How can an antibody grip a surface where charge and grease lie side by side? The site on this target, a DUF6894 family protein from Phyllobacteriaceae, combines an acidic helix, hydrophobic strand residues and an exposed loop. Covering its carboxylates strips away water, a cost that new interactions must repay.

Target sequence: MPRYFFHVAGECARTAANSDIELPDPNAAWSEAITTCGEMIKDLDGTLPIGTDWKMEVADDDGPIFVISVRSARLR

Starting antibody Fv: VH: EVKLVESGEGLVKPGGSLKLSCAASGFTFSDYRMSWVRQTPEKRLDWVAYIYRGVGIAYYADTVKGRFTISRDNARNTLYLQMSSLKSEDTAMYYCTRVEKLEKTFIMDVWGTGTTVTVSS VL: DIVMTQSQKFMSTSVGDRVSVTCKASQNILSKLAWYQQKSGQSPKVVIYSASNRYSGVPDRFTGSGSGTDFTLTISNVQSEDLAEYFCHQSYDLPWTFGGGTKLEIK

Co-folded model of the target and the binder:
């Protein structure tokens, strides 16, 4: 099975470590990324600081495939 | 019956390596986050590592970061802890734990029976 | 790292008494605190979550209180089976940390 790499960058990434895993295809890797990213946001229990900027990047052996970015900003 | 059983106990020299396994049964393993917690001979509990339901993202205590790797095989209902560059302070009973979030608090609601790691000259 | 301090290592009590185990966090952790019970020769078991909620199957004589930095586990009408070591645990921020433990003894 193809190998995928997950990386979290930004303020929430300070203790995270990446690992490579084998998944059937890019759709499976995207599903894992979405699920994990949603859990990370839910874990904040509504306390996400305004100005937050972090992202989850997914790559295979050929390089980056996709990214999920989480940003918050005060607009008024 | 919800159950976690660790294996891979050992006596290892400083600088050595050891891999722990944790077999899960009685629940849908892939629906749960998992963790390793160790208990030193002085009975102190130290959280070691935590992994999301997927396998791409993990967190580590600073004392083990770079030396330990938590992983999981959801098809085999198994959690792993690969330990390397072992030190005497890594001597402990290692528990596999199931993590749940209740009312904004993470808890370890299921613990295994533990497996002993001894690091000694 | 958030330091969790249980200032008393040992506490002695008698069956039927009321005892309180305290835990202090080095910073505000809101109510993101759990209490674990460990009987001799056994793995720890969660008894309280979110500072004050009893986990399923835990007797009513166990109550948790506090928020912020100061937390208390109170056992009323102590029974002989409550002989154990008790640990507080914060899940407010990584790394998650435990208190040093308080061993409850029956005299």
């Amino acid at each position: 099975m193809p190998r995928y790499f997950f990386h979290v960058a930004g303020e929430c990434a300070r203790t995270a470590a990446n690992s490579d895993i084998e998944l059937p295809d890019p759709n499976a890797a995207w599903s894992e990324a979405i699920t994990t990213c949603g859990e990370m946001i839910k874990d904040l229990d509504g306390t996400l600081p305004i100005g937050t900027d972090w992202k989850m990047e997914v790559a295979d052996d050929d390089g980056p495939i996709f990214v999920i970015s989480v940003r918050s900003a005060r607009l008024r | 019956e919800v159950k976690l059983v660790e294996s891979g106990e050992g006596l290892v020299k400083p600088g050595g390596s050891l891999k722990l396994s944790c077999a899960a049964s009685g629940f849908t393993f892939s629906d749960y986050r998992m963790s390793w917690v160790r208990q030193t001979p002085e009975k102190r509990l130290d959280w070691v590592a935590y992994i999301y339901r997927g396998v791409g993202i993990a967190y580590y205590a600073d004392t083990v970061k770079g030396r330990f790797t938590i992983s999981r095989d959801n098809a085999r209902n198994t959690l792993y802890l690969q330990m390397s560059s072992l030190k005497s302070e890594d001597t402990a009973m290692y528990y596999c734990t199931r993590v749940e979030k209740l009312e904004k608090t993470f808890i370890m609601d299921v613990w295994g029976t533990g497996t002993t790691v001894t690091v000694s000259s | 790292d958030i330091v969790m301090t249980q200032s008393q290592k040992f506490m002695s009590t008698s069956v039927g008494d009321r005892v309180s185990v305290t835990c202090k966090a080095s910073q505000n952790i809101l109510s993101k605190l759990a209490w674990y019970q460990q009987k001799s020769g056994q793995s720890p078991k969660v008894v309280i979550y979110s500072a004050s909620n009893r986990y399923s199957g835990v007797p009513d004589r166990f109550t948790g209180s506090g928020s912020g930095t100061d937390f208390t586990l109170t056992i009323s009408n102590v029974q002989s089976e409550d002989l154990a070591e008790y640990f507080c645990h914060q899940s407010y921020d990584l790394p998650w940390t435990f208190g040093g433990g308080t061993k409850l003894e029956i005299k």

All structures and binding outcomes here come from computation, and none is an experimental measurement. Numbering is sequential along each chain. Antibody residues are marked heavy or light, and unmarked residues are the target's.

In the starting model, heavy Arg33, Arg53 and Lys101 and light Lys32 face the acidic group of Glu39, Asp43 and Asp45. Heavy Ile57 rests against Phe6, Val8, Thr36 and Met56. Each mutant is made from, and compared with, the working design: the best so far, initially this Fv.

Is binding diminished in the mutant with heavy G56S and F106L?

Prediction: Yes, diminished, so the working design stays. Heavy Gly56 in CDR-H2 originally skims Ala17, Asn18 and Ser19, while heavy Phe106 in CDR-H3 lies against Asp43. The mutant cannot be placed reliably, so its contacts are unknown. Serine may crowd a tight turn, or leucine may cover Asp43 less well than a ring.

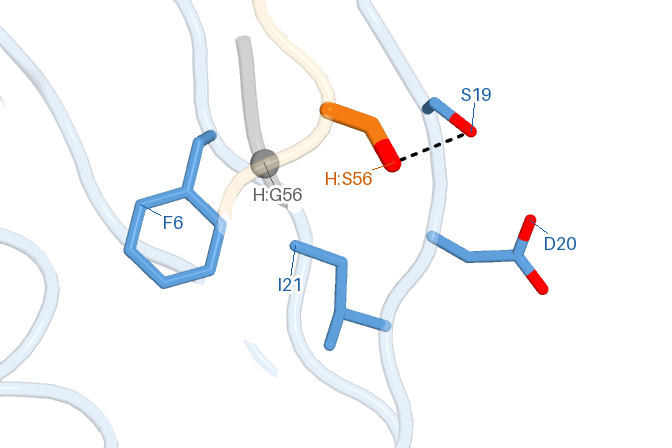
Heavy G56S near Phe6, Ser19, Asp20 and Ile21, with the old side chain in gray, the new in orange and target residues in blue. Dashes in these pictures mark polar contacts in a single prediction; only those that persist from model to model count as bonds in the text.

Are heavy I57L and K104R, with light Y92L, likely to strengthen binding?

Prediction: No, they are probably neutral, and none is kept. Heavy Leu57 still meets Val8 and gains a backbone hydrogen bond to Ser19, but gives up isoleucine's contacts with Phe6, Thr36 and Met56. These changes may offset each other. Heavy position 104 touches Asp45 as lysine or arginine, and light position 92 makes no lasting contact either way.

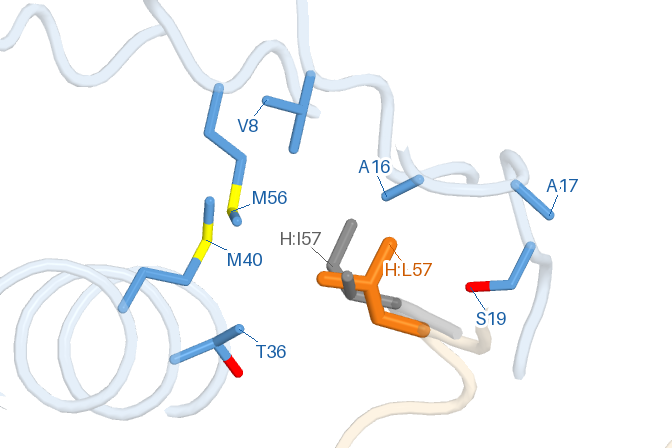
Heavy I57L among Val8, Ala16, Ala17, Ser19, Thr36, Met40 and Met56.

Are heavy G54R and L102P bad news for binding?

Prediction: No, binding rises, and this becomes the working design. In CDR-H2, heavy Gly54 only grazes Glu32, whereas arginine lies along it and forms a salt bridge. Heavy position 102 stays off the target, and heavy Tyr59 loses contact with Thr15. The new charge pair is the likeliest explanation, although proline could also help by stiffening CDR-H3.

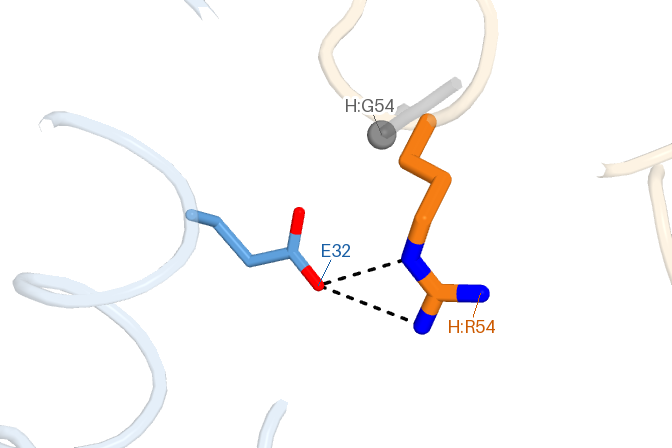
Heavy G54R beside Glu32.

What do heavy R54Y and light K32V do to affinity?

Prediction: They reduce it, and both are dropped. Heavy Tyr54 touches Glu32 but cannot form arginine's salt bridge. In CDR-L1, light Val32 gives up lysine's bridge to Asp45 and merely brushes Gly46. Heavy Val55 also leaves Glu32. Removing charge partners at both ends of the acidic stretch probably outweighs the contacts gained with Thr47 and the Lys42 backbone.

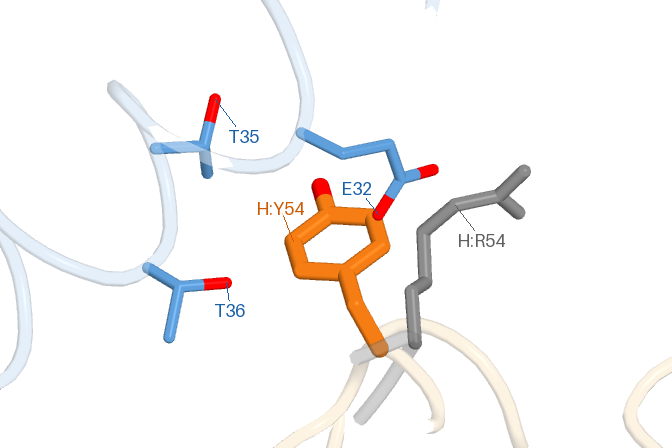
Heavy R54Y near Glu32, Thr35 and Thr36.

Do heavy Y52T and V55G, with light L94F, reduce binding?

Prediction: Yes, sharply, and the working design stands. Before the edits, heavy Tyr52 spans Thr36, Glu39 and Met40 and hydrogen-bonds to Asp43. Heavy Val55 covers Phe6, Glu32 and Thr36, and light Leu94 has a backbone hydrogen bond to Arg14. No trustworthy arrangement emerges afterward. Shrinking both CDR-H2 side chains plausibly hollows out the interface, but the edits cannot be separated.

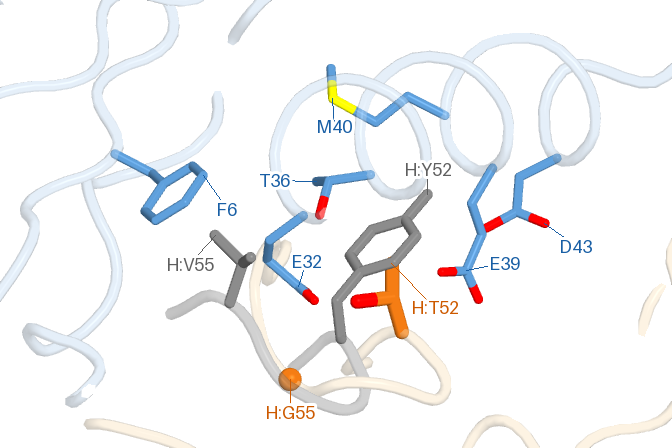
Heavy Y52T and V55G near Phe6, Glu32, Thr36, Glu39, Met40 and Asp43.

Would heavy Y52R, A58T and T105S tighten or loosen the grip?

Prediction: Loosen it, so none carries forward. Heavy Arg52 replaces tyrosine's hydrogen bond to Asp43 with a salt bridge, retaining Glu39 and Met40 but losing Thr36. Heavy position 58 still only skims the target around Ala16, and heavy position 105 remains out of contact. Although heavy Glu103 gains a bridge to Lys42, heavy Lys101 loses its bonds to Asp43 and Asp45, which may explain the decline.

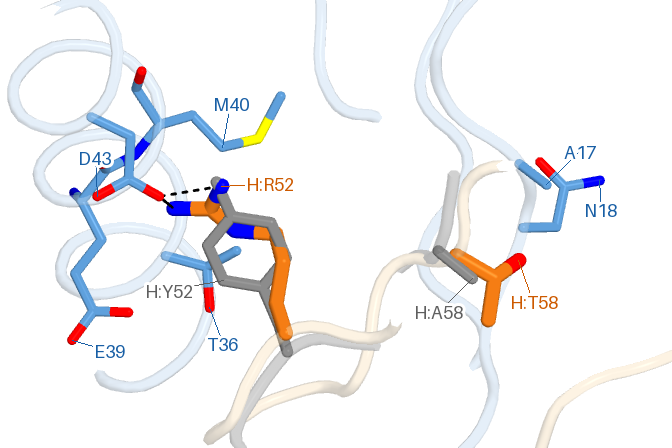
Heavy Y52R and A58T with Ala17, Asn18, Thr36, Glu39, Met40 and Asp43.

Is binding diminished by heavy R54A and K104L?

Prediction: Yes, and the working design is unchanged. Heavy Ala54 scarcely reaches Ile21 and Glu32, and the salt bridge to Glu32 disappears. Heavy Leu104 touches Asp45 as lysine does, but sets a hydrocarbon against a carboxylate. Either loss of positive charge could be responsible.

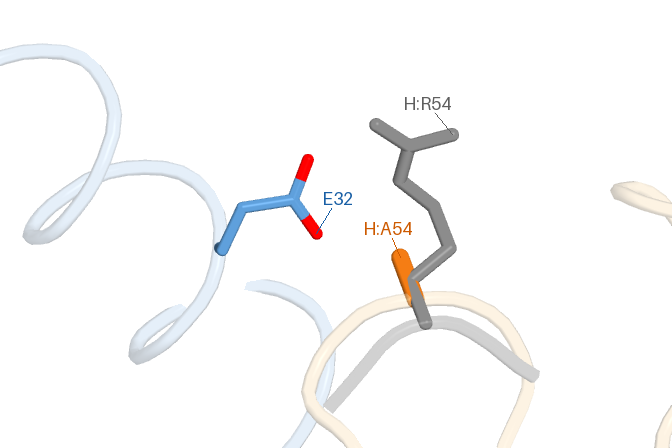
Heavy R54A beside Glu32.

Are heavy Y52R and A58K likely to strengthen binding?

Prediction: Yes, likely, and both join the working design. Heavy Arg52 now forms salt bridges with Glu39 and Asp43 while keeping tyrosine's contact with Met40. Heavy Lys58, like the alanine it replaces, makes only glancing contacts, here from Thr15 to Ser19. Heavy Arg33 gains a bridge to Glu39 and heavy Ile57 reaches Met56, though heavy Arg54 and Val55 lose some packing.

The same Y52R edit appears in the weaker mutant with heavy A58T and T105S, so context matters. This time heavy Lys101 keeps its bonds, suggesting that arginine helps when it adds to the existing charge network.

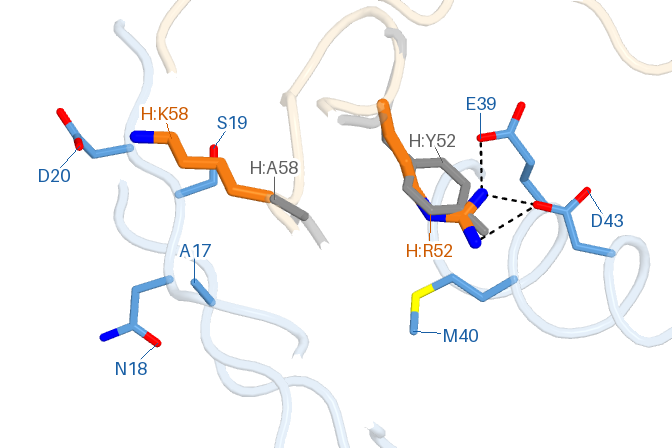
Heavy Y52R and A58K with Ala17, Asn18, Ser19, Asp20, Glu39, Met40 and Asp43.

Do heavy S30K and K104R, with light D93N, spell trouble for binding?

Prediction: No, binding improves, and all three enter the working design. Heavy position 30 and light position 93 have no persistent contacts before or after. Heavy Arg104 touches Asp45 just as lysine does, and heavy Lys101 settles against Asp43. These small changes explain little. Adding a lysine and removing an aspartate makes the antibody more positive, which may favor an acidic site from a distance.

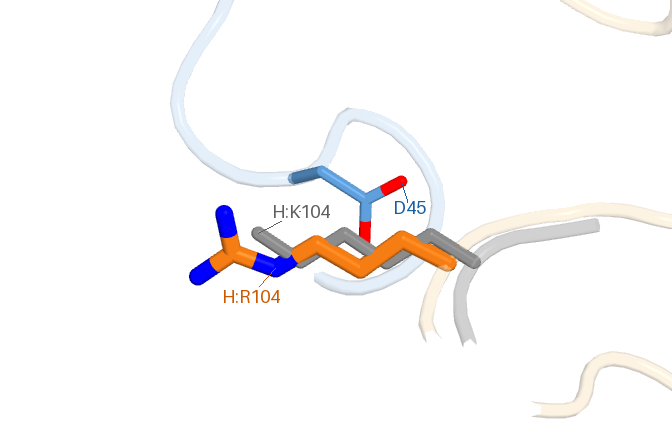
Heavy K104R beside Asp45.

What do light K32T and L94A do to affinity?

Prediction: They reduce it greatly, and neither is kept. Both positions lose touch with the target, ending light Lys32's salt bridge to Asp45 and light Leu94's backbone hydrogen bond to Arg14. Heavy Asp62 also releases Arg14, heavy Tyr60 leaves Ala16, and heavy Lys101 loses its bond to the Asp43 backbone. A new bond from heavy Arg104 to the Asp45 backbone apparently cannot compensate.

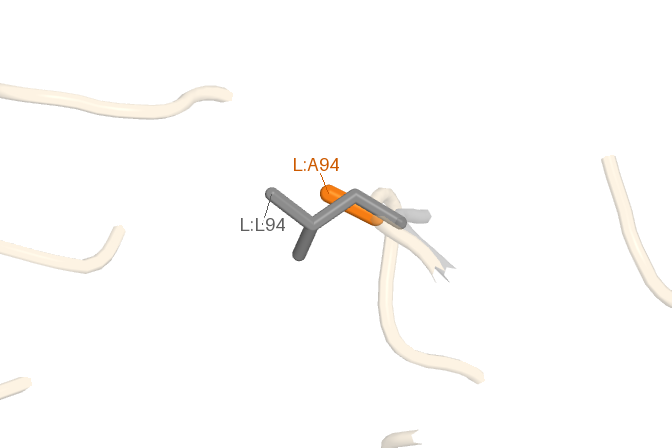
Light L94A, with no target residue near enough to be drawn.

Do heavy V55T, Y59R and R104N reduce binding?

Prediction: Yes, severely, so the working design remains. There, heavy Val55 contacts Phe6 and Glu32, heavy Tyr59 lies against Glu11 and Thr15, and heavy Arg104 meets Asp45. The mutant's placement is too uncertain to assign contacts. A hydroxyl beside Phe6, a missing aromatic ring and a lost charge near Asp45 are all possible causes.

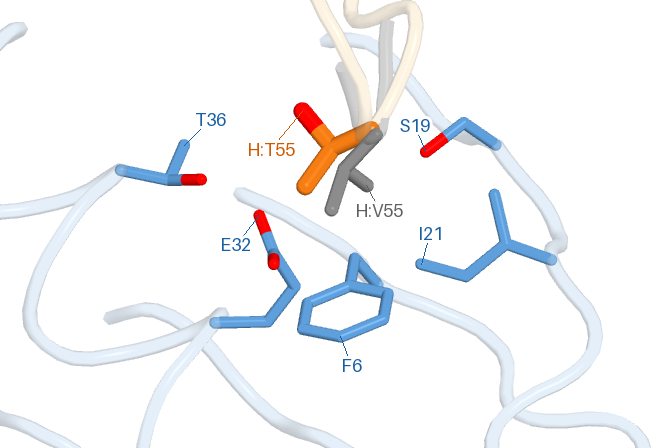
Heavy V55T near Phe6, Ser19, Ile21, Glu32 and Thr36.

Would heavy R33Y and G56L, with light P95A, tighten or loosen the grip?

Prediction: Loosen it considerably, and all are discarded. In CDR-H1, heavy Tyr33 touches and hydrogen-bonds to Asp43, but arginine's salt bridges to Glu39 and Asp43 are gone. Heavy Leu56 keeps glycine's backbone bond to Ser19 and reaches Phe6, Glu32 and Thr36, while heavy Val55 loses Phe6 and Glu32. The added bulk thus seems to displace a neighbor. Light Ala95 gives up proline's contact with Arg14 and just grazes Thr15.

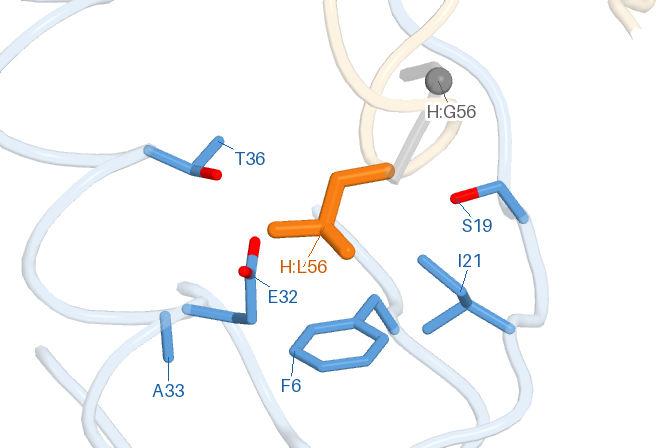
Heavy G56L near Phe6, Ser19, Ile21, Glu32, Ala33 and Thr36.

Is binding diminished in the mutant with heavy Y32S and light L94F?

Prediction: No, it is about the same, and the working design is retained. Heavy position 32 stays clear of the target. Light Phe94 loses leucine's backbone bond to Arg14 and only brushes Thr15. The bridges from heavy Arg33 to Asp43 and heavy Asp62 to Arg14 also lapse, while heavy Lys58 and Tyr59 gain contacts at Ala16, Ala17 and Ser19. This edge of the interface appears able to rearrange, hinting that K32T matters more than L94A in the earlier light-chain pair.

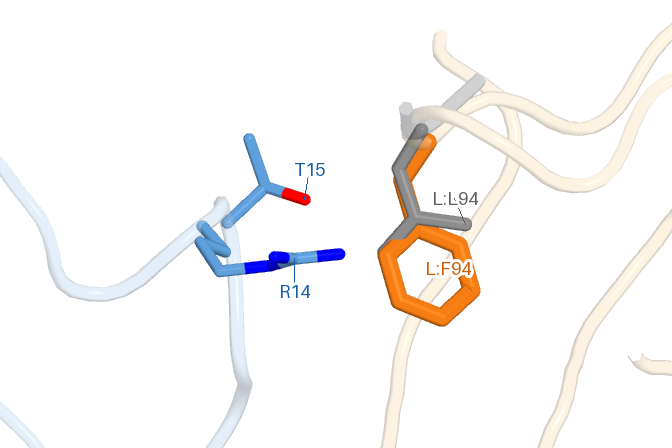
Light L94F near Arg14 and Thr15.

Are heavy G56A and K101L, with light L94R, likely to strengthen binding?

Prediction: No, they probably weaken it greatly, and none is adopted. Heavy Ala56 preserves the backbone bond to Ser19. Heavy Leu101 still touches Asp43, but loses lysine's salt bridges to Asp43 and Asp45 and its hydrogen bond to the Asp43 backbone. Light Arg94 gives up the bond to Arg14 and brings a like charge near it. Losing heavy Lys101 is the leading suspect, though it is not isolated.

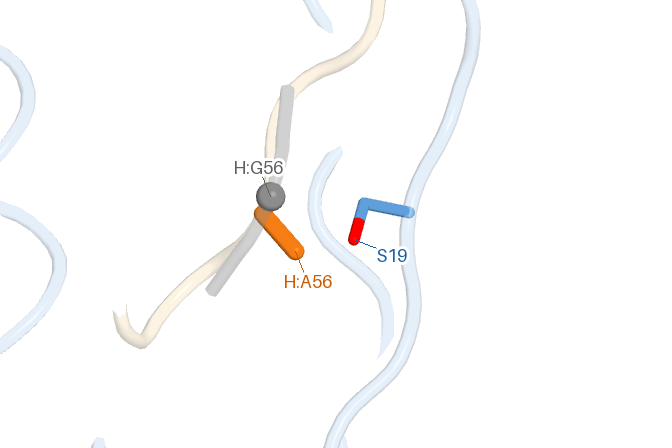
Heavy G56A beside Ser19.

Are heavy R54T and R104N bad news for binding?

Prediction: Yes, binding suffers badly, and the working design stays. Heavy Thr54 touches Glu32 without arginine's salt bridge, and heavy Asn104 touches Asp45 without its charge. Contacts also shift around Ala16, and heavy Lys101 no longer lies snugly against Asp43. As with the alanine and leucine pair at these positions, neutral side chains seem poor substitutes, even when polar.

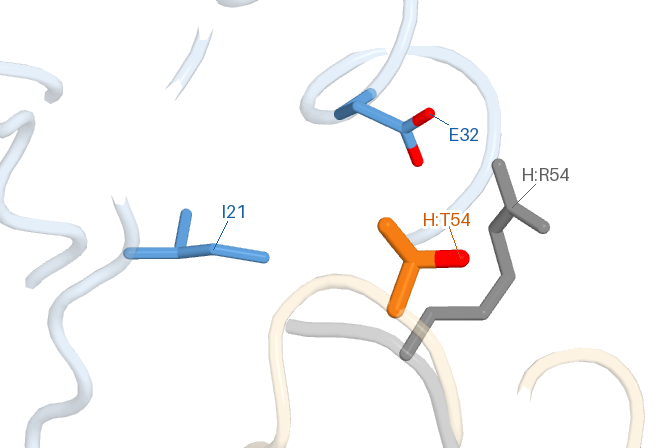
Heavy R54T near Ile21 and Glu32.

The best design overall carries heavy S30K, Y52R, G54R, A58K, L102P and K104R, plus light D93N. It is predicted to bind far better than the starting Fv, with moderate confidence in the modelled interface.

Final sequence: VH: EVKLVESGEGLVKPGGSLKLSCAASGFTFKDYRMSWVRQTPEKRLDWVAYIRRRVGIKYYADTVKGRFTISRDNARNTLYLQMSSLKSEDTAMYYCTRVEKPERTFIMDVWGTGTTVTVSS VL: DIVMTQSQKFMSTSVGDRVSVTCKASQNILSKLAWYQQKSGQSPKVVIYSASNRYSGVPDRFTGSGSGTDFTLTISNVQSEDLAEYFCHQSYNLPWTFGGGTKLEIK

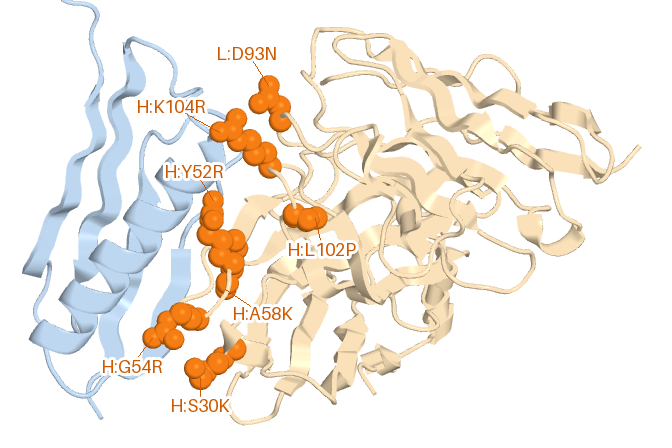
The final complex, with the target in pale blue, the antibody in pale orange and side chains that differ from the start as orange spheres.

What does this target want from a binder? The predictions favor long, positively charged side chains along its acidic stretch: heavy Arg54 at Glu32, heavy Arg33, Arg52 and Arg53 around Glu39 and Asp43, and heavy Lys101 and Arg104 with light Lys32 around Asp43 and Asp45. Heavy Arg52 appears to depend on its neighbors.

Beside these charges, the models favor compact hydrophobic residues, with heavy Val55 against Phe6 and heavy Ile57 against Val8 and Met56, although a mutant with leucine at the latter position holds level. Glycine is the safest choice at heavy position 56, and the rings of heavy Tyr59 and Phe106 are best retained. Contacts with Arg14 look more negotiable.

The predictions argue against neutralizing the partners of the target's carboxylates, shrinking heavy positions 52 and 55 together, or crowding the CDR-H2 turn. Because every mutant combines edits, these preferences are firmer as a pattern than at any single position.